# Side-chain swaps at a nanobody interface with a DUF5615 protein

One helical leucine lay at the centre of the modelled binding site on the target, a bacterial DUF5615 domain-containing protein, ringed by side chains from a nanobody. All structures and binding changes described here came from prediction, and none was measured.

Target sequence: MKVLFDQGTPVPLRSHISSHHVATAYELGWATLKNGELLTAAEKDGFEVLVTTDTNLRYQQNLTQRKIALVVLGTTSWPRIQKNIKAIVTAIDLATPNSYQSVSIN

Starting nanobody: EVQLVESGGGLVQPGRSLTLSCAASGFTVSDYAMGWYRQAPGKQRELVAAIRGDGIYYADSVKGRFTISRDNAKNSIYLQMNSLRPEDTALYYCARRDFYSRSMDFVWGQGTQVTVSS

A model of the two together, with the target as the first chain:
């Protein structure tokens, strides 16, 4: 899949999902895009999954008509994300169009 | 031929339990990412639980109530659903994702209905 990381998603996560094509918002020049703009740009560029740490995205955006899947991480902490890598990779692998998946990170 | 066959759905009262089964043929379940999805009338399909190697994911709405498992000898995955609620009413699907696919290609079962009603 073509996977986008927003600015809040730790870049080291990329090395754990190498079976996918991963880009960051920074690499694409999208670092300043607001959530609605980011989602629109991602869909236009053929991204299938957005990985984000913005737990409020579903309350701030109308996701019902967007085909991009969302995988939401509950923290920006790389050490905590690293301890939950298997669950995160599993959620990304099974993402479907228009899905919303929140990964609980302890 | 690759096939997924779900079973174990039914009509149950709130607070009761059900076990769903997904029997796979034409491939080995441990080689793929496998998931349980559900779709209620008028709603979009959602991922409920998933298993990939020893990695497991649960949706927040079912965490602590549902358990996914894999039995390699029976080439099957299961969903144990405890403390069922009316909002769990849906058609439940088993699905497989190809690890090597660069698209969202899935193999889907036909689904098994779970209805939670008093």
């Amino acid at each position: 899949m073509k996977v986008l990381f927003d600015q809040g998603t730790p870049v080291p996560l990329r090395s754990h999902i190498s079976s996918h094509h991963v880009a960051t918002a920074y690499e694409l020049g999208w670092a300043t895009l607001k959530n609605g703009e980011l989602l629109t740009a991602a869909e236009k560029d053929g991204f299938e999954v957005l990985v984000t740490t913005d737990t409020n995205l579903r309350y701030q955006q109308n996701l019902t008509q967007r085909k991009i899947a969302l995988v939401v991480l509950g923290t920006t902490s790389w050490p905590r994300i690293q301890k939950n890598i298997k669950a995160i990779v599993t959620a990304i692998d099974l993402a479907t169009p228009n899905s919303y998946q929140s990964v609980s990170i302890n | 031929e690759v096939q997924l066959v779900e079973s174990g759905g039914g009509l149950v009262q709130p607070g009761r339990s059900l076990t769903l089964s997904c029997a796979a043929s034409g491939f080995t379940v441990s080689d793929y990412a496998m998931g349980w999805y559900r779709q209620a009338p008028g709603k979009q399909r959602e991922l409920v639980a998933a298993i990939r190697g020893d990695g497991i994911y649960y949706a927040d709405s079912v965490k602590g109530r549902f358990t996914i498992s894999r039995d390699n000898a029976k080439n099957s995955i299961y969903l144990q659903m405890n403390s069922l609620r009316p909002e769990d009413t849906a058609l439940y699907y088993c699905a497989r994702r190809d690890f090597y696919s660069r698209s969202m290609d899935f193999v889907w079962g036909q689904g098994t209905q779970v209805t939670v009603s008093s």

Numbering runs sequentially along each chain and follows no antibody scheme. The leucine, target L94, initially met binder A33, Y37, L47, A50 and F106. Around it, the binder's CDR2 loop paired with target K86 and D93, while CDR3 reached target M1 and E48. Every swap was made in the binder, on the best design so far.

## 1. I56->F + R97->W

In CDR2, I56 grazed target A87 and T90, while R97 in CDR3 rested against target M1. Owing to these swaps, the predicted complex weakened greatly. No reliable binding arrangement emerged. The rings may have crowded the interface, but their effects could not be separated.

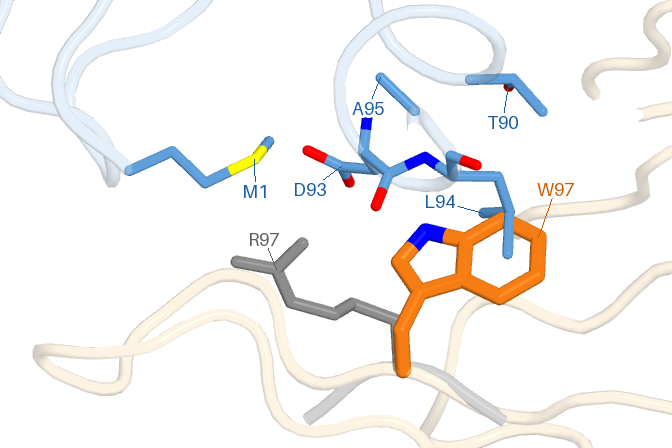
R97->W laid onto the earlier pose near target M1, D93 and L94, with the old side chain gray, the new one orange and target residues blue. Each close-up shows one of several predicted models, with close polar atoms joined by dashes; the discussion ignores those that don't recur across predictions.

## 2. I56->F + R97->Y

This candidate again replaced I56, beside target A87 and T90, and put tyrosine where R97 met target M1. For the binder, the pair was predicted to be strongly affinity-reducing. It could not be placed with confidence, and because both candidates shared F56, position 97 could not be singled out.

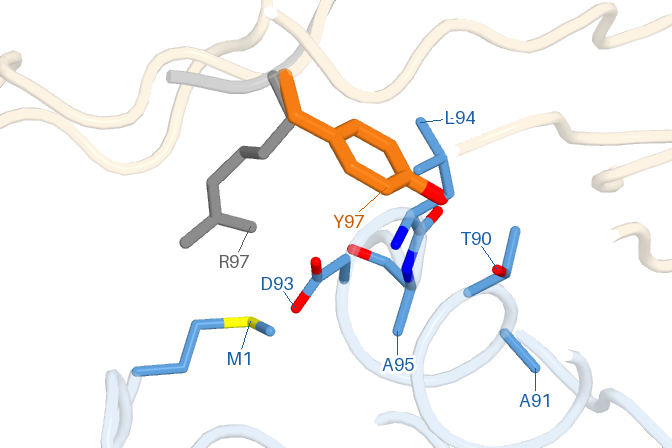
R97->Y laid onto the earlier pose, with target M1, T90, D93 and L94.

## 3. S101->V + R102->T

Both CDR3 residues brushed target M1, and R102 also skimmed target H21 and E48. Computed against the starting design, the outcome was sharply negative for binding. No dependable pose remained, a loss that such faint contacts did not explain.

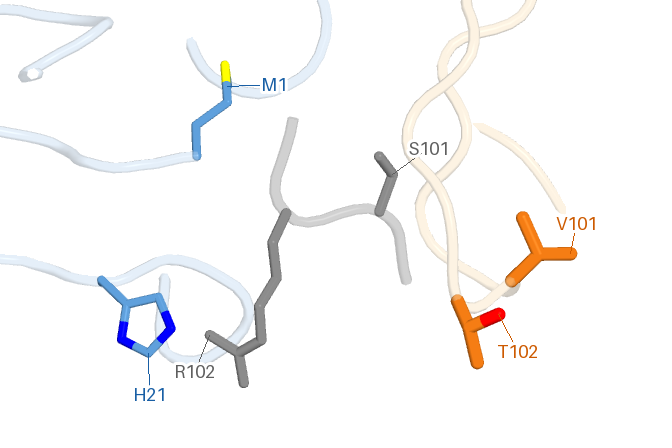
S101->V + R102->T laid onto the earlier pose beside target M1 and H21.

## 4. M104->R

M104 in CDR3 lay against target M1, E48, T96 and P97. With arginine there, the starting design was outperformed in predicted binding, and the swap was carried forward. R104 kept the M1 contact and formed a salt bridge with E48, while binder R97 gained a hydrogen bond to the backbone of target A95. A positive charge probably suited the neighbouring carboxylate better than neutral methionine had.

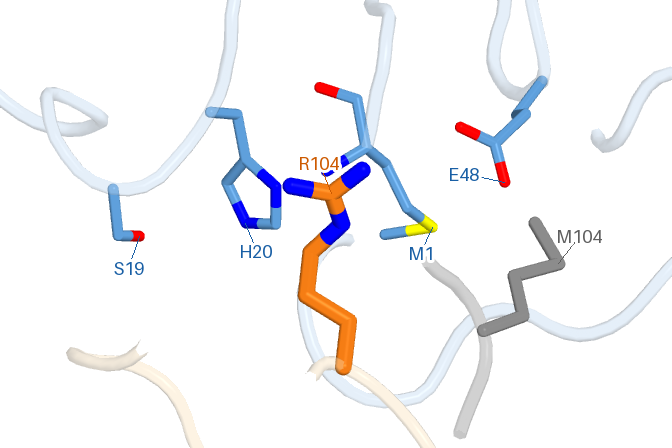
M104->R near target M1, H20 and E48, with the old binder laid onto the new pose.

## 5. D54->Q

D54 in CDR2 formed a salt bridge with target K86. Owing to the glutamine swap, the modelled complex weakened. Q54 still touched the lysine and hydrogen-bonded to it, but binder W108 lost contact with target T96. A neutral amide was probably a poorer partner for lysine than a full negative charge.

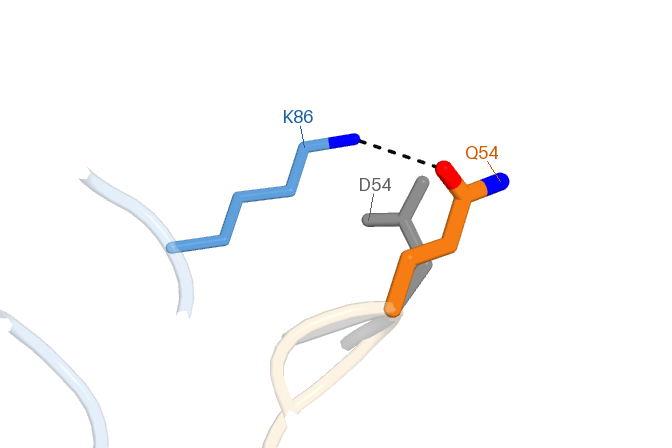
D54->Q beside target K86.

## 6. A50->L

The methyl group of A50 in CDR2 sat directly against target L94. Leucine here was predicted to reduce affinity severely. The candidate had no credible pose, suggesting that a larger side chain, although hydrophobic, took up space that the target's leucine needed.

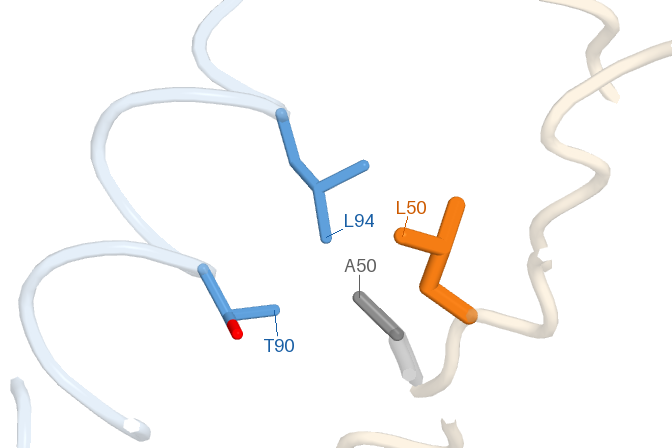
A50->L with target T90 and L94.

## 7. F99->R

F99 in CDR3 made only glancing contact with target D93. Computed against the best design so far, arginine was negative for binding. R99 found no lasting partner on the target. An acid nearby was apparently not enough to hold this flexible side chain in a salt bridge.

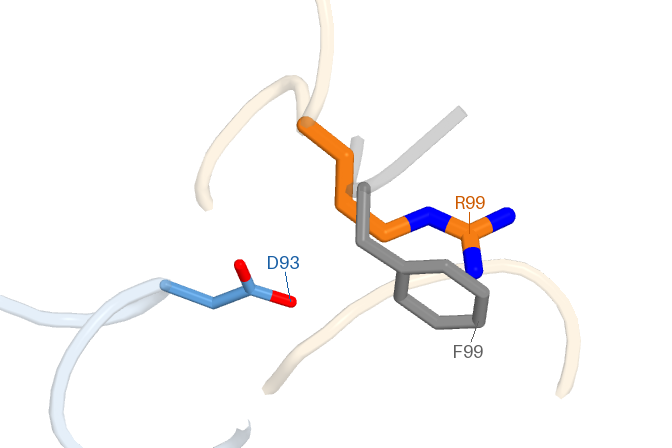
F99->R near target D93.

## 8. G35->V + F106->N

G35 in CDR1 lightly touched target L94, and F106 in CDR3 covered target L94 and T96. With both swapped, the best design so far remained much the better predicted binder. No convincing complex formed. Valine may have crowded L94, asparagine may have removed its nonpolar cover, or both.

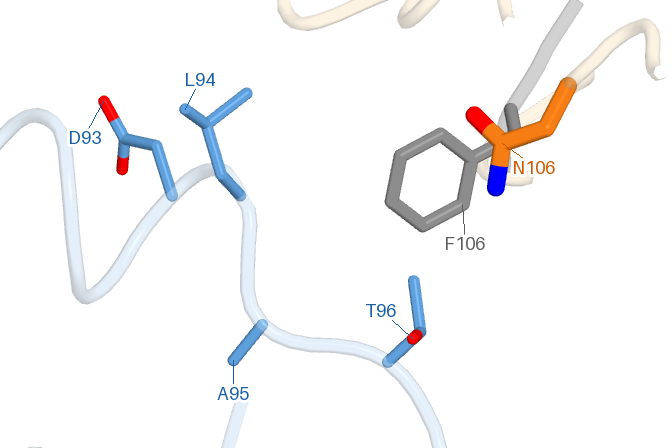
F106->N with target D93, L94, A95 and T96.

## 9. R97->V

At this stage R97 touched target M1 and hydrogen-bonded to the backbone of target D93 and A95. Owing to this single swap, the computed complex weakened greatly. V97 settled against target L94, and binder R104 took over the backbone bonds. However, binder F106 left L94 and binder Q44 lost its hydrogen bond to target N98. Arginine's reach and hydrogen-bond donors therefore seemed to be needed at position 97 itself.

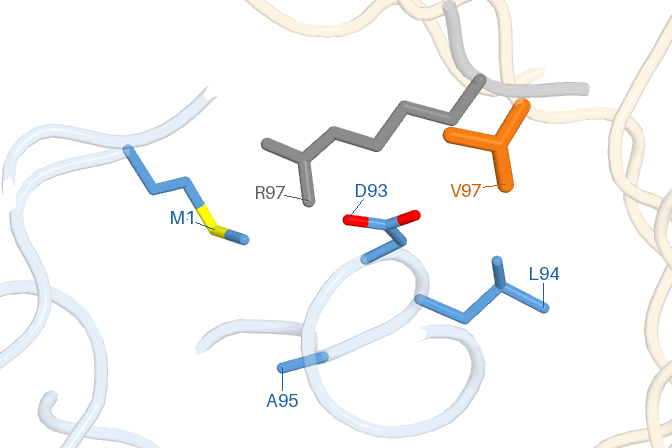
R97->V among target M1, D93, L94 and A95.

## 10. Y57->H

Y57 in CDR2 lay across target A91, Q101 and V103. Histidine was an affinity-enhancing change in the prediction and joined R104 in the best design so far. H57 retained contact with A91 and V103 and hydrogen-bonded to Q101, as did the backbone of binder L47, although binder W108 left target T96. The smaller ring probably offered a better-placed polar group while preserving the packing.

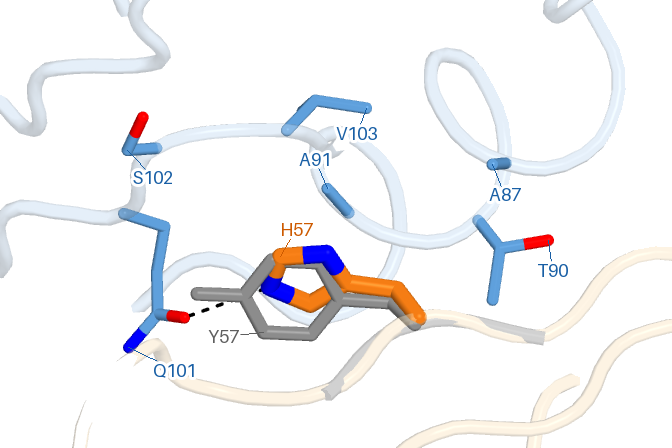
Y57->H with target A91, Q101 and V103.

## 11. R97->N + F106->W

R97 met target M1 and the backbone of D93 and A95, while F106 leaned on target L94 and T96. Relative to the best design so far, the computed outcome was heavily negative. The pose became uncertain. Asparagine may have been too short or tryptophan too wide, and the pair did not distinguish these explanations.

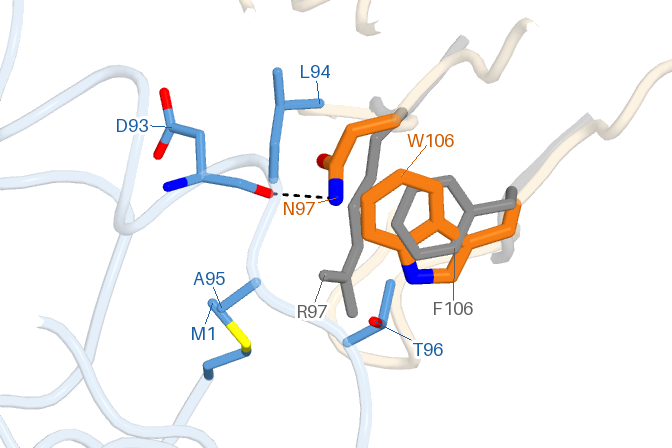
R97->N + F106->W near target M1, D93, L94, A95 and T96.

## 12. H57->I

H57 touched target A91 and V103 and hydrogen-bonded to target Q101. If isoleucine replaced it, the histidine design was expected to stay the better binder. I57 contacted target A87, T90, A91 and Q101, but its side chain could not hydrogen-bond. The backbone of binder Y58 bonded to Q101, and binder D60 paired with target R58. These gains apparently failed to offset the missing histidine bond and the packing lost by binder Y37, Q44 and L47.

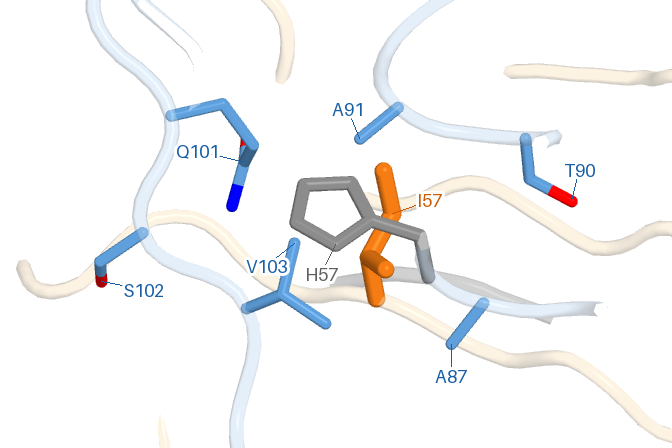
H57->I with target A87, T90, A91, Q101 and V103.

## 13. R52->F + Y100->N

R52 in CDR2 ran along target V89 and T90 and formed a salt bridge with target D93, whereas Y100 in CDR3 had no persistent contact. Owing to the two swaps, the predicted complex became far weaker. No trustworthy pose was found. Loss of the salt bridge was a plausible cause, though neither swap was tested alone.

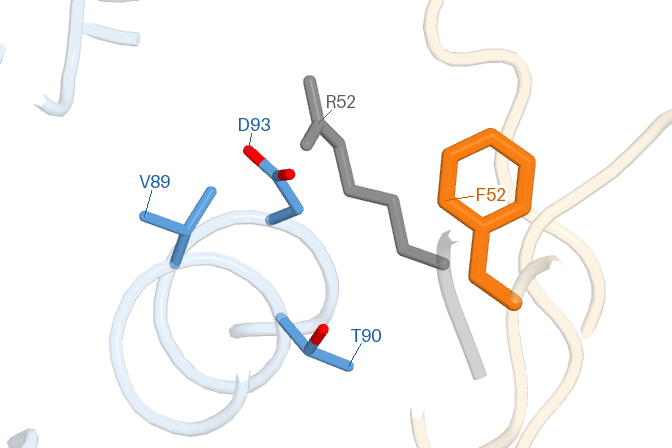
R52->F beside target V89, T90 and D93.

## 14. R97->Y

Tyrosine, this time on its own, replaced the arginine that engaged target M1 and the backbone of D93 and A95. The variant was strongly affinity-reducing in the model and lacked a well-defined pose. Tyrosine was thus damaging without F56, probably because a rigid ring could not reproduce arginine's backbone bonds.

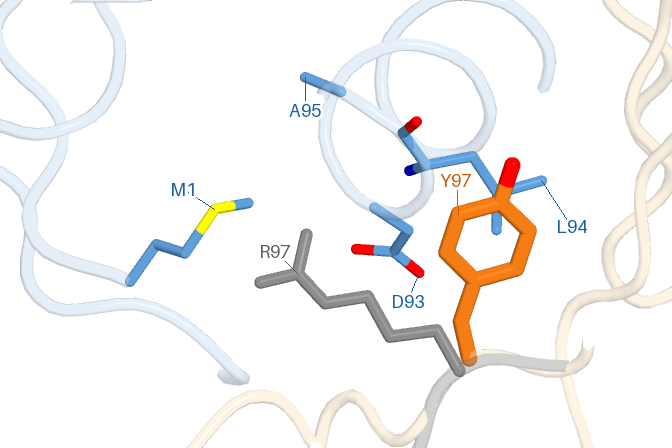
R97->Y laid onto the earlier pose, with target M1, D93, L94 and A95.

## 15. R52->L + F99->P

R52 touched target V89 and T90 and paired with D93, while F99 by now rested on target M1, H20 and D93. The computed comparison with the best design so far was steeply negative. The binder could not be reliably positioned. Removing the charge at 52 was again suspect, although proline might also have distorted CDR3.

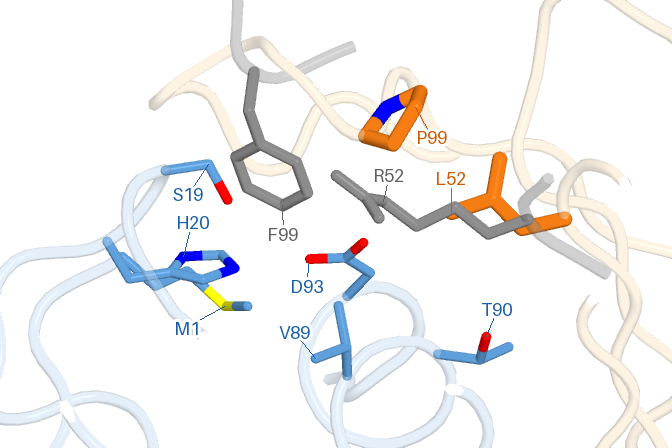
R52->L + F99->P with target M1, H20, V89, T90 and D93.

## 16. G55->Y

G55 in CDR2 hydrogen-bonded through its backbone to target T90. If tyrosine took its place, the best design so far was predicted to bind far better than the candidate. No secure pose emerged. Glycine probably allowed a close approach or backbone turn that a bulky residue could not.

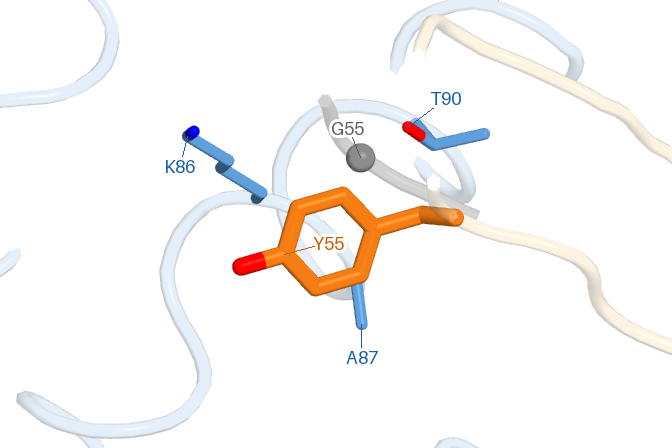
G55->Y near target K86, A87 and T90.

## 17. A33->P + F99->L

A33 in CDR1 touched target L94, and F99 met target M1, H20 and D93. Owing to these swaps, the modelled complex strengthened, and both were kept. P33 reached D93 as well as L94, while L99 held H20 and D93 but released M1. Proline's compact ring may have filled a gap, or leucine may have fitted more easily, but the gain could be assigned only to the pair.

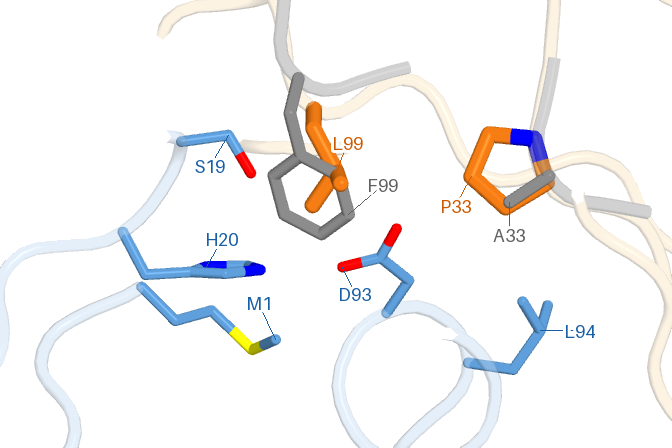
A33->P + F99->L with target M1, H20, D93 and L94.

## 18. P33->I

P33 sat against target D93 and L94. For the complex, isoleucine was predicted to be a large affinity-reducing change. I33 kept only the L94 contact, and the pose shifted. New framework contacts appeared, but binder A50 left L94, and hydrogen bonds from binder Q44 to target N98 and from binder L47 to target Q101 disappeared. The branched side chain probably overfilled a space that accepted alanine and proline.

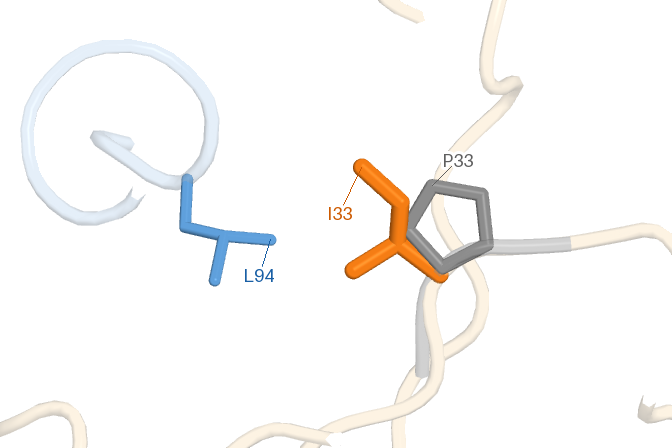
P33->I beside target L94, with the old binder laid onto the new pose.

## 19. F106->H

F106 covered target L94 and T96. Computed against the best design so far, histidine was strongly negative for binding. The binding arrangement was left unresolved, suggesting that a smaller, more polar ring shielded the target's leucine poorly.

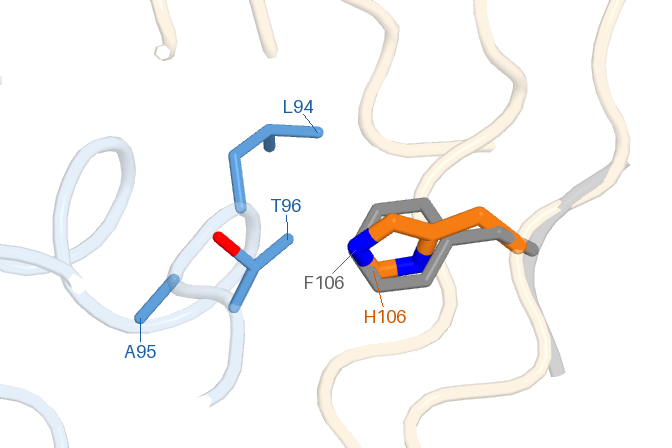
F106->H laid onto the earlier pose near target L94, A95 and T96.

## The resulting design and the target's preferences

The overall best was candidate 17, carrying A33->P + Y57->H + F99->L + M104->R. Its interface was confidently modelled, and its predicted binding was far better than that of the starting nanobody.

Final nanobody: EVQLVESGGGLVQPGRSLTLSCAASGFTVSDYPMGWYRQAPGKQRELVAAIRGDGIHYADSVKGRFTISRDNAKNSIYLQMNSLRPEDTALYYCARRDLYSRSRDFVWGQGTQVTVSS

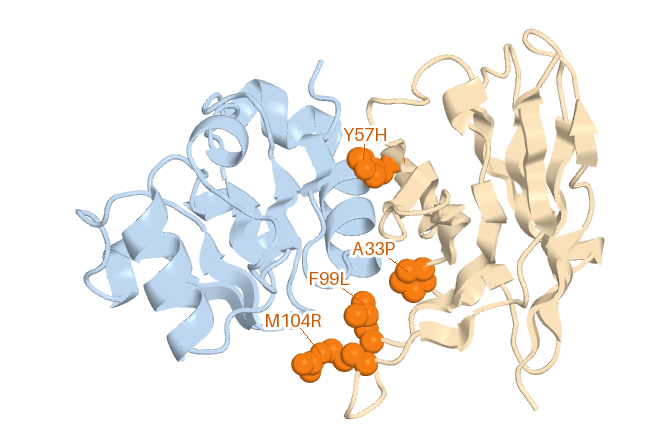
The whole final complex, with the target pale blue, the binder pale orange and side chains that differ from the start as orange spheres.

The predictions favored a snug, largely nonpolar enclosure for target L94, built from binder P33, Y37, L47, A50 and F106. Positions 33 and 50 suited compact residues, and 106 a nonpolar ring. Y37 and L47 were never varied, and P33 was favored in company with L99.

Around this core, they favored specific polar partners: binder R97 for the target backbone at D93 and A95, an acid at binder 54 for target K86, and binder H57 for target Q101. Binder R52 paired with target D93, although it was tested only in double swaps. Arginine was also preferred at binder 104, but its salt bridge to target E48 was not among the final contacts.

The changes to avoid, by these predictions, were bulk at binder positions 33, 50 and 55, polarity at 106, arginine at 99, and any swap that removed the side-chain pairing at 54, 57 or 97.